# Side-chain replacements in a minibinder against a GIY-YIG domain-containing protein

The target was a GIY-YIG domain-containing protein.

Target sequence: MQKKGFTYILFNKKNGTLYVGVTSDLKKRVLEHKSKIIPGFTKKYNVDKLGYFEELTSIRFAIEREKKLKRLHRCDKIRLIESVNSEWKDLFELMA

Starting binder sequence: NSEEFDEEFMEFFNAAYDSDQSHEDILNEIREFLEAGKLGENGYDAVIQLLFSLGDKIEEEDEELQAMLDELIERALKALQ

Predicted complex (target, then binder):
Amino acid sequence: MQKKGFTYILFNKKNGTLYVGVTSDLKKRVLEHKSKIIPGFTKKYNVDKLGYFEELTSIRFAIEREKKLKRLHRCDKIRLIESVNSEWKDLFELMA
Amino acid sequence: NSEEFDEEFMEFFNAAYDSDQSHEDILNEIREFLEAGKLGENGYDAVIQLLFSLGDKIEEEDEELQAMLDELIERALKALQ
Repeated sequence: MQKKGFTYILFNKKNGTLYVGVTSDLKKRVLEHKSKIIPGFTKKYNVDKLGYFEELTSIRFAIEREKKLKRLHRCDKIRLIESVNSEWKDLFELMA
Repeated sequence: NSEEFDEEFMEFFNAAYDSDQSHEDILNEIREFLEAGKLGENGYDAVIQLLFSLGDKIEEEDEELQAMLDELIERALKALQ
């Protein structure tokens, strides 16, 4: 059974700090960021709102997609977020 | 121009991201890019993305590299605002 993967972009505020990540369990990973149990800079800078995500058919594909997302120009990351999340809502709140 | 230097950093980023290069060497190279003062907004964002990626890999107990990360992230965030 193939494990699905996700790549995602977190933010702290509109036009603020962006963080690109990858995970096999998106809901769990975003909760970990919000709970501040993950050490590092997302905790320090409160980068814990979900602005964008993609589901891939495997974690390997998600890792490759994450690399591509990290390399996007800032303006293209913002454009990508706004293409599916124009109001800059925390998409985690919509995942119920 | 800043676009050319941003692209130069992006080439470094791509080479460093999956490399077996030491984390300290990567951080020192990032510092050199920041000290040159020629990056634009896209370059500083790429610096932050690479630094975050390194922060996910560097052991929390490595106080010297963690301090280096903190310094460089603060510099890049200040420049981007």

All complexes described here were modelled, and the binding outcomes drawn from them are predictions rather than measurements.

## Round 1: Asp14 and Gln77

With aspartate in place of Asn14 and glutamine in place of Leu77, the binder's predicted affinity rose sharply. Asn14 had hydrogen-bonded to target Arg71, and the negatively charged Asp14 formed a salt bridge there instead. Gln77 lay against target Tyr45, as leucine had, and its amide added a hydrogen bond to target Thr17.

Elsewhere, the binder gained contacts with target Val20, Tyr45 and Val47, while its Phe13 and Tyr17 lost some of theirs. Either replacement could have driven the gain. This design became the template, the basis for further changes.

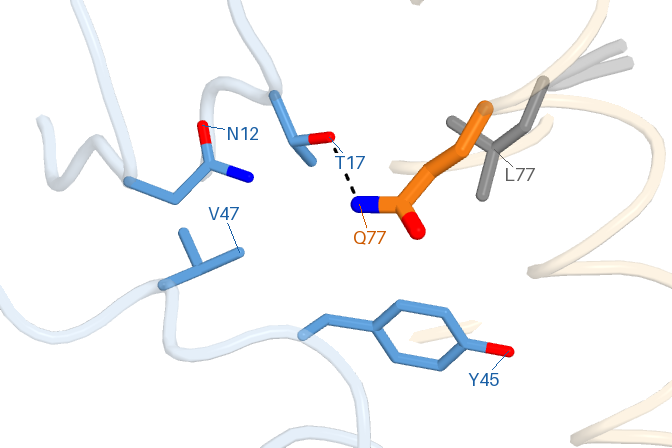
Glutamine (orange) in place of Leu77 (gray), with target Asn12, Thr17, Tyr45 and Val47 in blue. Here and below, any dashes link polar atoms that lie close in one sampled model; the text counts only contacts that most of the models share.

## Round 2: Tyr42

Tyrosine in place of Asn42 left predicted affinity about level. Asparagine had hydrogen-bonded to target His73 and the backbone of Arg74. Tyrosine instead bonded to the backbone of target Arg71 and rested against Arg71 and His73, apparently an even trade. The template kept Asn42.

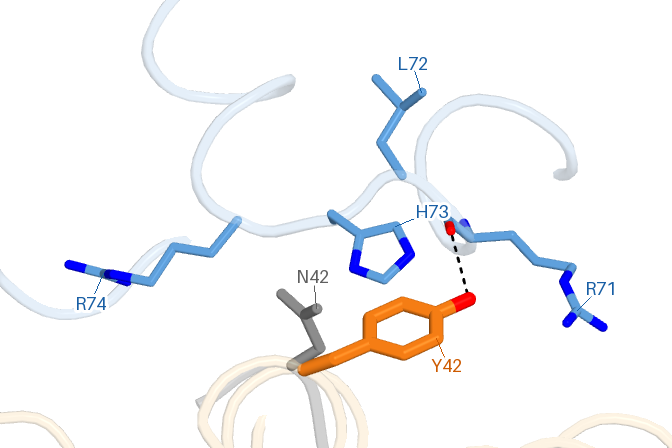
Tyrosine in place of Asn42, with target Arg71, Leu72, His73 and Arg74.

## Round 3: Gln45, Ile56 and Tyr73

Glutamine in place of Asp45, isoleucine in place of Asp56 and tyrosine in place of Ile73 produced a steep fall in predicted affinity. The variant could not be placed reliably on the target, so its contacts were unknown. In the template, Asp45 formed salt bridges with target Arg74 and Lys77, Asp56 grazed target Tyr19 and Arg29, and Ile73 sat against target Tyr45. Removing negative charge beside basic residues was a plausible cause, as was the added bulk at position 73.

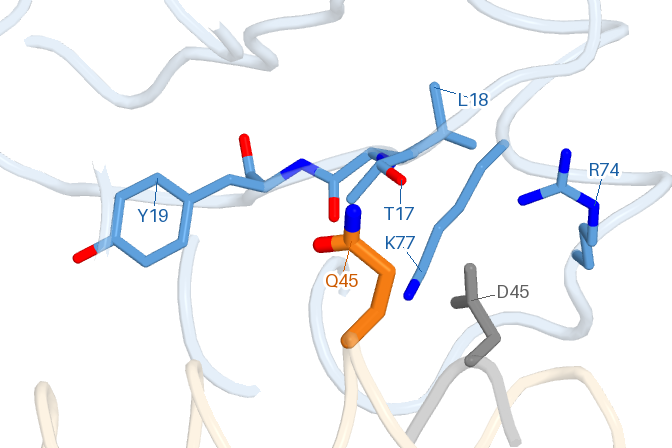
Glutamine in place of Asp45, laid onto the template's pose, with target Tyr19, Arg74 and Lys77.

## Round 4: Ala32

Predicted affinity rose with alanine in place of Glu32. Neither side chain, on the binder's second helix, made lasting contact with the target, so the contacts did not explain the gain. Alanine's preference for helices may have helped. Ala32 joined the template.

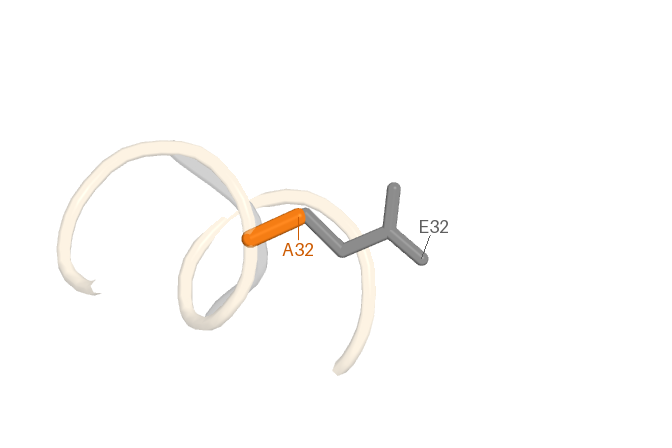
Alanine in place of Glu32, with no target residue near enough to be drawn.

## Round 5: Glu18, Leu52 and Asp53

This round combined glutamate in place of Asp18, leucine in place of Phe52 and aspartate in place of Ser53, and predicted affinity rose greatly. On the third helix, Ser53 had only brushed target Tyr19 and Lys70. Asp53 leaned on that tyrosine, hydrogen-bonded to it and formed a salt bridge with the lysine, which lost its hydrogen bond to binder Tyr17.

The smaller Leu52 kept phenylalanine's contacts with target Tyr19 and Phe41 but gave up Thr17, Thr42, Tyr45 and Val47. Binder position 18 had no stable partner in either form. A carboxylate suited to both a hydroxyl and an amine seemed the likeliest source of the gain, although it was not tested alone. All three replacements entered the template.

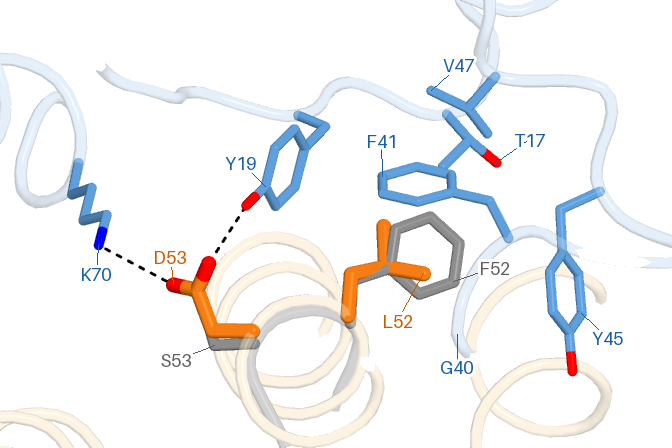
Leucine in place of Phe52 and aspartate in place of Ser53, with target residues including Tyr19, Phe41 and Lys70.

## Round 6: Ile10, Glu21 and Ala60

With isoleucine in place of Met10, glutamate in place of Gln21 and alanine in place of Glu60, predicted affinity fell. Met10, on the first helix, had lain against target Arg71, a contact the shorter, branched isoleucine did not hold. Neither loop position, 21 or 60, engaged the target consistently before or after, which pointed tentatively to the lost methionine.

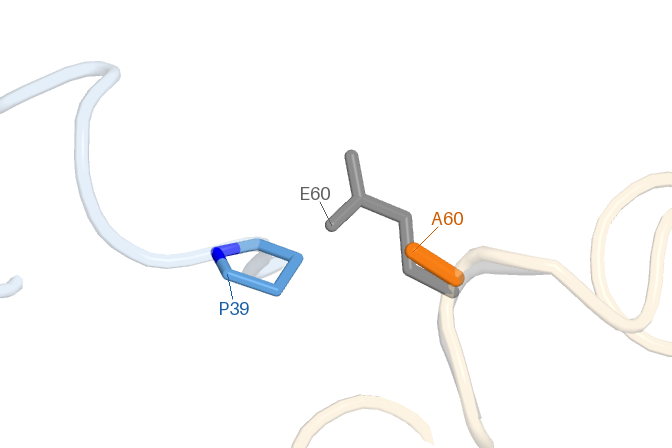
Alanine in place of Glu60, with target Pro39.

## Round 7: Met13

Methionine in place of Phe13 made little difference to predicted affinity. Phenylalanine had skimmed target Lys70, and methionine met Lys70 and Arg71 just as lightly. A salt bridge appeared between binder Glu7 and target Arg71 without evident benefit, and the template was unchanged.

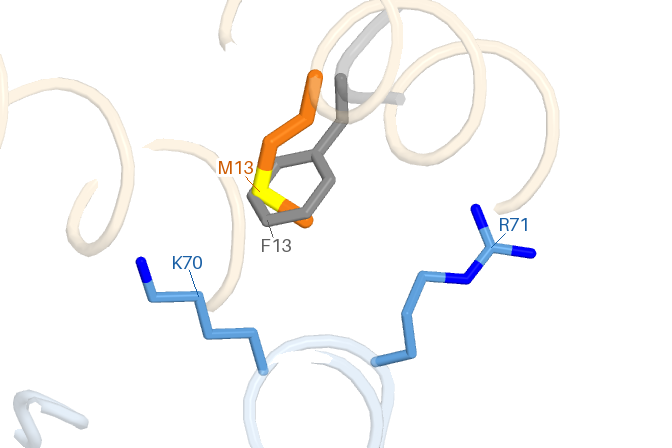
Methionine in place of Phe13, with target Lys70 and Arg71.

## Round 8: Ile10, Asp11 and Met13

When the first helix carried isoleucine in place of Met10, aspartate in place of Glu11 and methionine in place of Phe13, predicted affinity fell. None of the new residues held on to the target, and Met10's contact with target Arg71 was again lost. Since Met13 alone had been neutral and Ile10 also featured in round 6, isoleucine was the most probable cause.

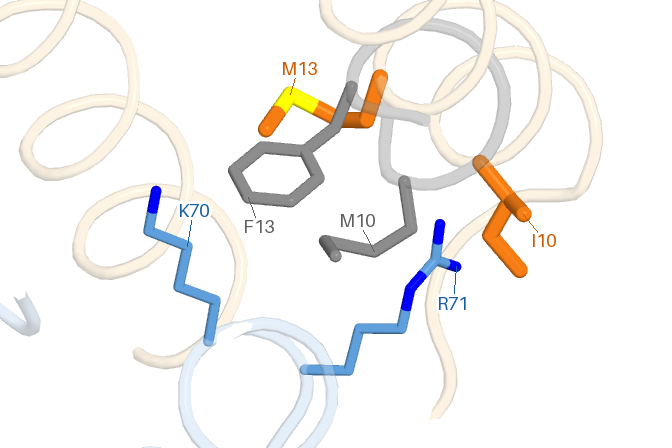
Isoleucine in place of Met10 and methionine in place of Phe13, with target Lys70 and Arg71.

## Round 9: Asn49

Predicted affinity held steady with asparagine in place of Gln49. The shorter amide preserved the contacts with target Tyr19, Val20 and Lys70, including the hydrogen bond to the Val20 backbone, which probably explained the tolerance. The template retained Gln49.

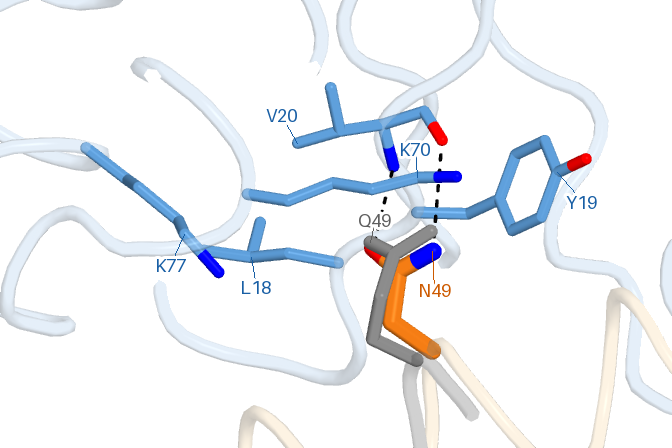
Asparagine in place of Gln49, with target Leu18, Tyr19, Val20, Lys70 and Lys77.

## Round 10: Ala55

Alanine in place of Gly55 scarcely moved predicted affinity. Glycine had made glancing contact with target Pro39 and Gly40, and alanine did likewise with Ile38 and Gly40. The added methyl group seemed to find little to grip and was not carried forward.

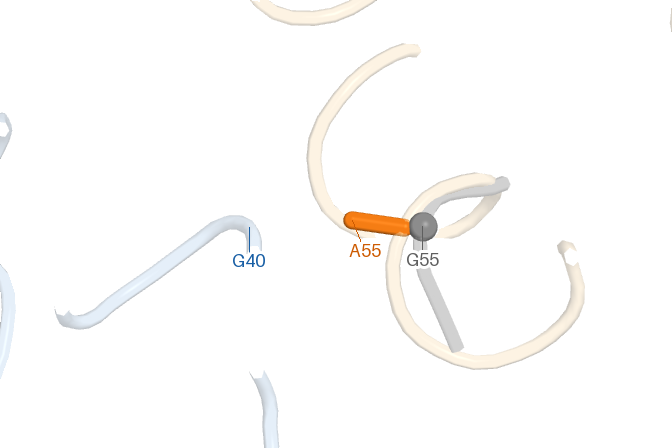
Alanine in place of Gly55, with target Gly40.

## Round 11: Trp17, Gln53 and Leu70

Tryptophan in place of Tyr17, glutamine in place of Asp53 and leucine in place of Asp70 together lowered predicted affinity. Gln53 still touched target Tyr19 but no longer hydrogen-bonded to it, and the salt bridge to target Lys70 became a hydrogen bond. Leu70 traded a hydrogen bond to target Tyr45 for nonpolar contact with Phe41. Trp17 lost tyrosine's faint contact with target Lys70. Weaker polar pairing may have accounted for the fall.

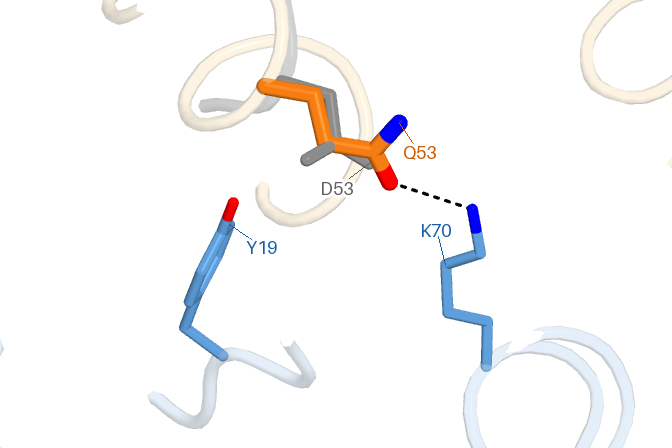
Glutamine in place of Asp53, with target Tyr19 and Lys70.

## Round 12: Asp42, Ser49 and Ala70

With aspartate in place of Asn42, serine in place of Gln49 and alanine in place of Asp70, predicted affinity fell sharply. Asp42 kept asparagine's contacts and added a hydrogen bond to target His73. Ser49, however, lost glutamine's hold on target Tyr19, Val20 and Lys70, and Ala70 gave up the hydrogen bond to target Tyr45. The two shortened side chains were therefore the likelier causes.

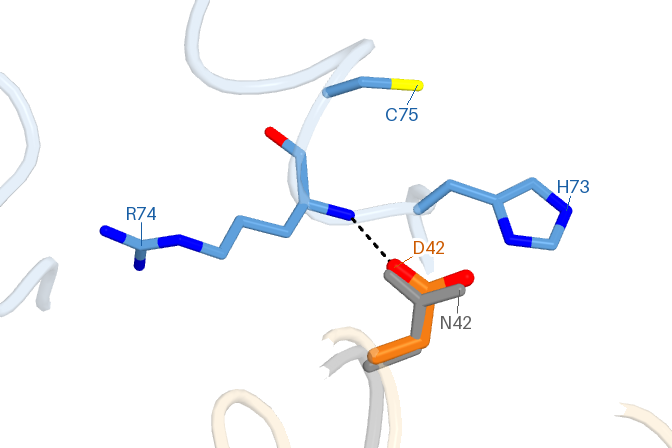
Aspartate in place of Asn42, with target His73, Arg74 and Cys75.

## Round 13: Ser53 and Phe73

Serine in place of Asp53, paired with phenylalanine in place of Ile73, brought predicted affinity down. On the fourth helix, Phe73 reached target Thr17 and Phe41 in addition to Tyr45. Ser53 lost the salt bridge to target Lys70 and the hydrogen bond to Tyr19, and the ring's broader contact apparently did not compensate.

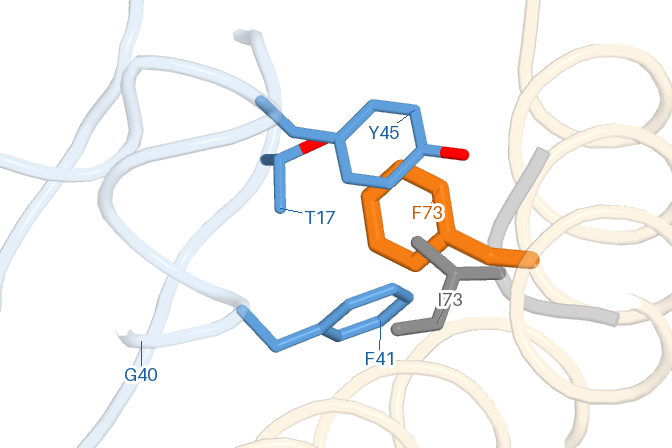
Phenylalanine in place of Ile73, with target Thr17, Gly40, Phe41 and Tyr45.

## Round 14: Tyr45, Asp49 and Ser53

The third helix received tyrosine in place of Asp45, aspartate in place of Gln49 and serine in place of Asp53. Predicted affinity fell far below the template's, and no dependable binding arrangement emerged. The original side chains had supplied salt bridges to target Lys70, Arg74 and Lys77 and a hydrogen bond to the Val20 backbone, so replacing them together may have unseated the helix.

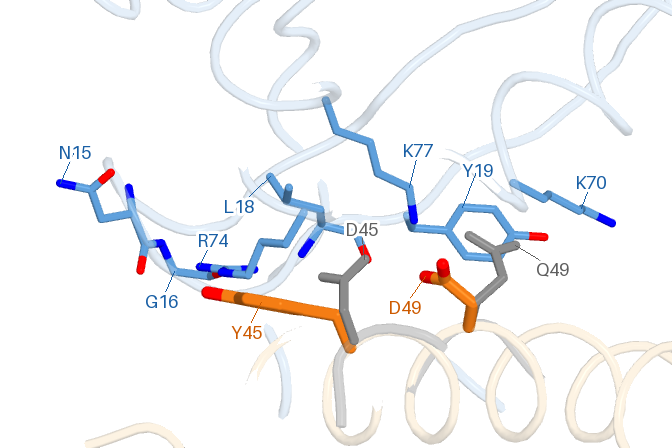
Aspartate in place of Gln49 and tyrosine in place of Asp45, laid onto the template's pose, with target Tyr19, Lys70, Arg74 and Lys77.

## Round 15: Ala13, Gln52 and Val73

Alanine in place of Phe13, glutamine in place of Leu52 and valine in place of Ile73 led to a fall in predicted affinity. Ala13 lost only a marginal contact with target Lys70, and Val73 touched target Phe41 as well as Tyr45. Gln52 stayed against target Tyr19 and Phe41, while binder Asp53 ceased to rest on that tyrosine. A polar amide may have suited these aromatic rings less than leucine, but the contacts did not settle the cause.

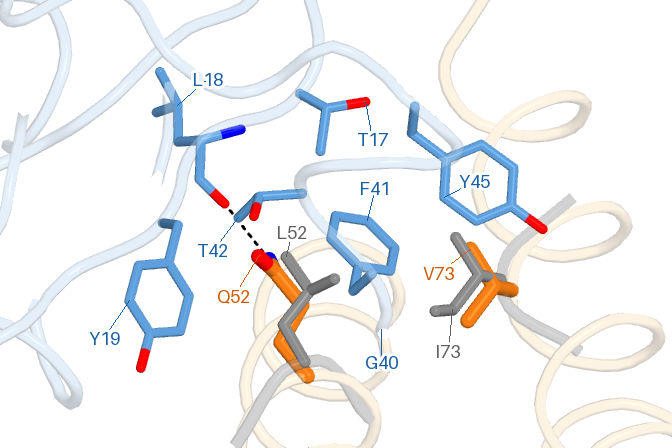
Glutamine in place of Leu52 and valine in place of Ile73, with target residues including Tyr19, Phe41 and Tyr45.

## Round 16: Thr53 and Lys77

With threonine in place of Asp53 and lysine in place of Gln77, predicted affinity dropped steeply. Thr53 only grazed target Tyr19 and had no charge to pair with Lys70. The binder's Lys77 remained against target Tyr45 but lost the hydrogen bond to Thr17. Polar links gained in rounds 1 and 5 were thus removed together, and new contacts from the first helix evidently did not make up for them.

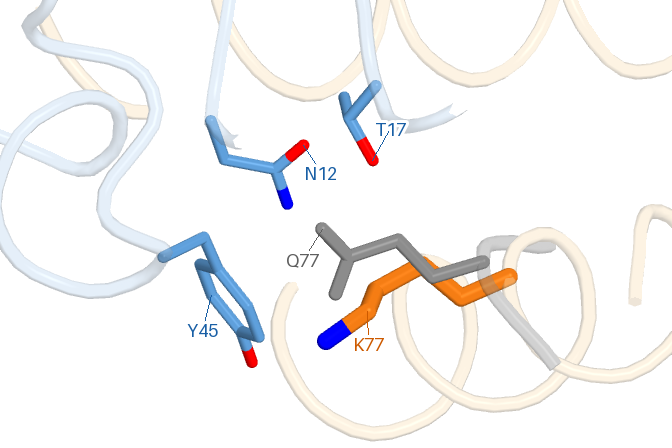
Lysine in place of Gln77, with target Asn12, Thr17 and Tyr45.

## Round 17: Ile42, Asn55 and Ser73

Isoleucine in place of Asn42, asparagine in place of Gly55 and serine in place of Ile73 gave a large fall in predicted affinity. Ile42 lay along target Arg71, Leu72 and His73 but lacked the hydrogen bond to the Arg74 backbone. Asn55 met target Phe41, and Ser73 still touched target Tyr45. The missing bond and the placement of polar groups against aromatic rings could each have contributed.

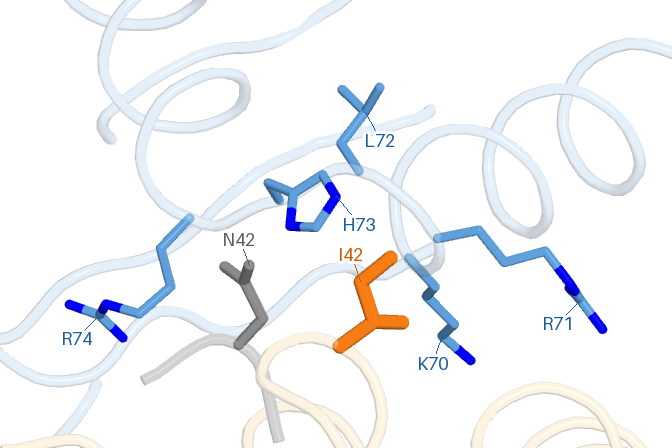
Isoleucine in place of Asn42, with target Lys70 through Arg74.

## The retained replacements

The best design was the template from round 5, which differed from the start by Asp14, Glu18, Ala32, Leu52, Asp53 and Gln77. Its interface was modelled with confidence.

Final binder sequence: NSEEFDEEFMEFFDAAYESDQSHEDILNEIRAFLEAGKLGENGYDAVIQLLLDLGDKIEEEDEELQAMLDELIERAQKALQ

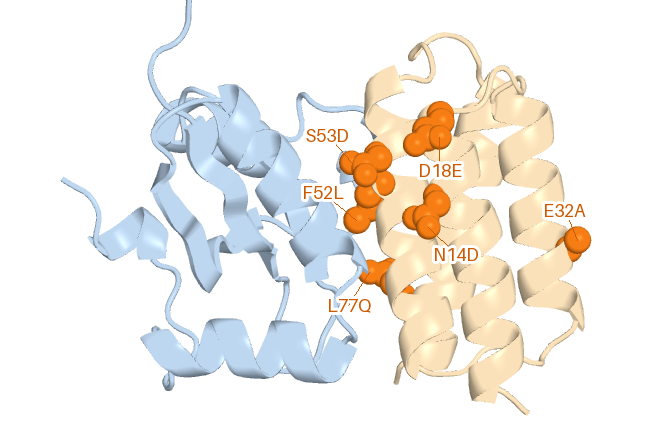
The final complex, with the target pale blue, the binder pale orange and the side chains that differ from the start as orange spheres.

## What the predictions favored

The predictions favored acidic side chains facing the target's basic residues. On the binder's third helix, Asp53 paired with target Lys70 and Tyr19, Asp45 with target Arg74 and Lys77, Glu41 with target Arg74, and Asp56 with target Arg29. The same helix was well served by amides at positions 42 and 49 that bonded to the target backbone, and by leucine at 52 against target Tyr19 and Phe41.

On the flanking helices, the favored design set Met10 and Asp14 against target Arg71. Its Asp70, Ile73, Glu74 and Gln77 gathered around target Tyr45, with the last two also bonding to target Lys44 and Thr17, respectively. Tyr42, Met13, Asn49 and Ala55 were each tolerated in the binder without clear gain.

The changes to avoid were removing the charge at binder position 45 or 53, shortening 49 to serine, and introducing isoleucine at 10 or 42, polar side chains at 52 or 73, or lysine at 77. These cautions remained inferences, because each change was tested only alongside others.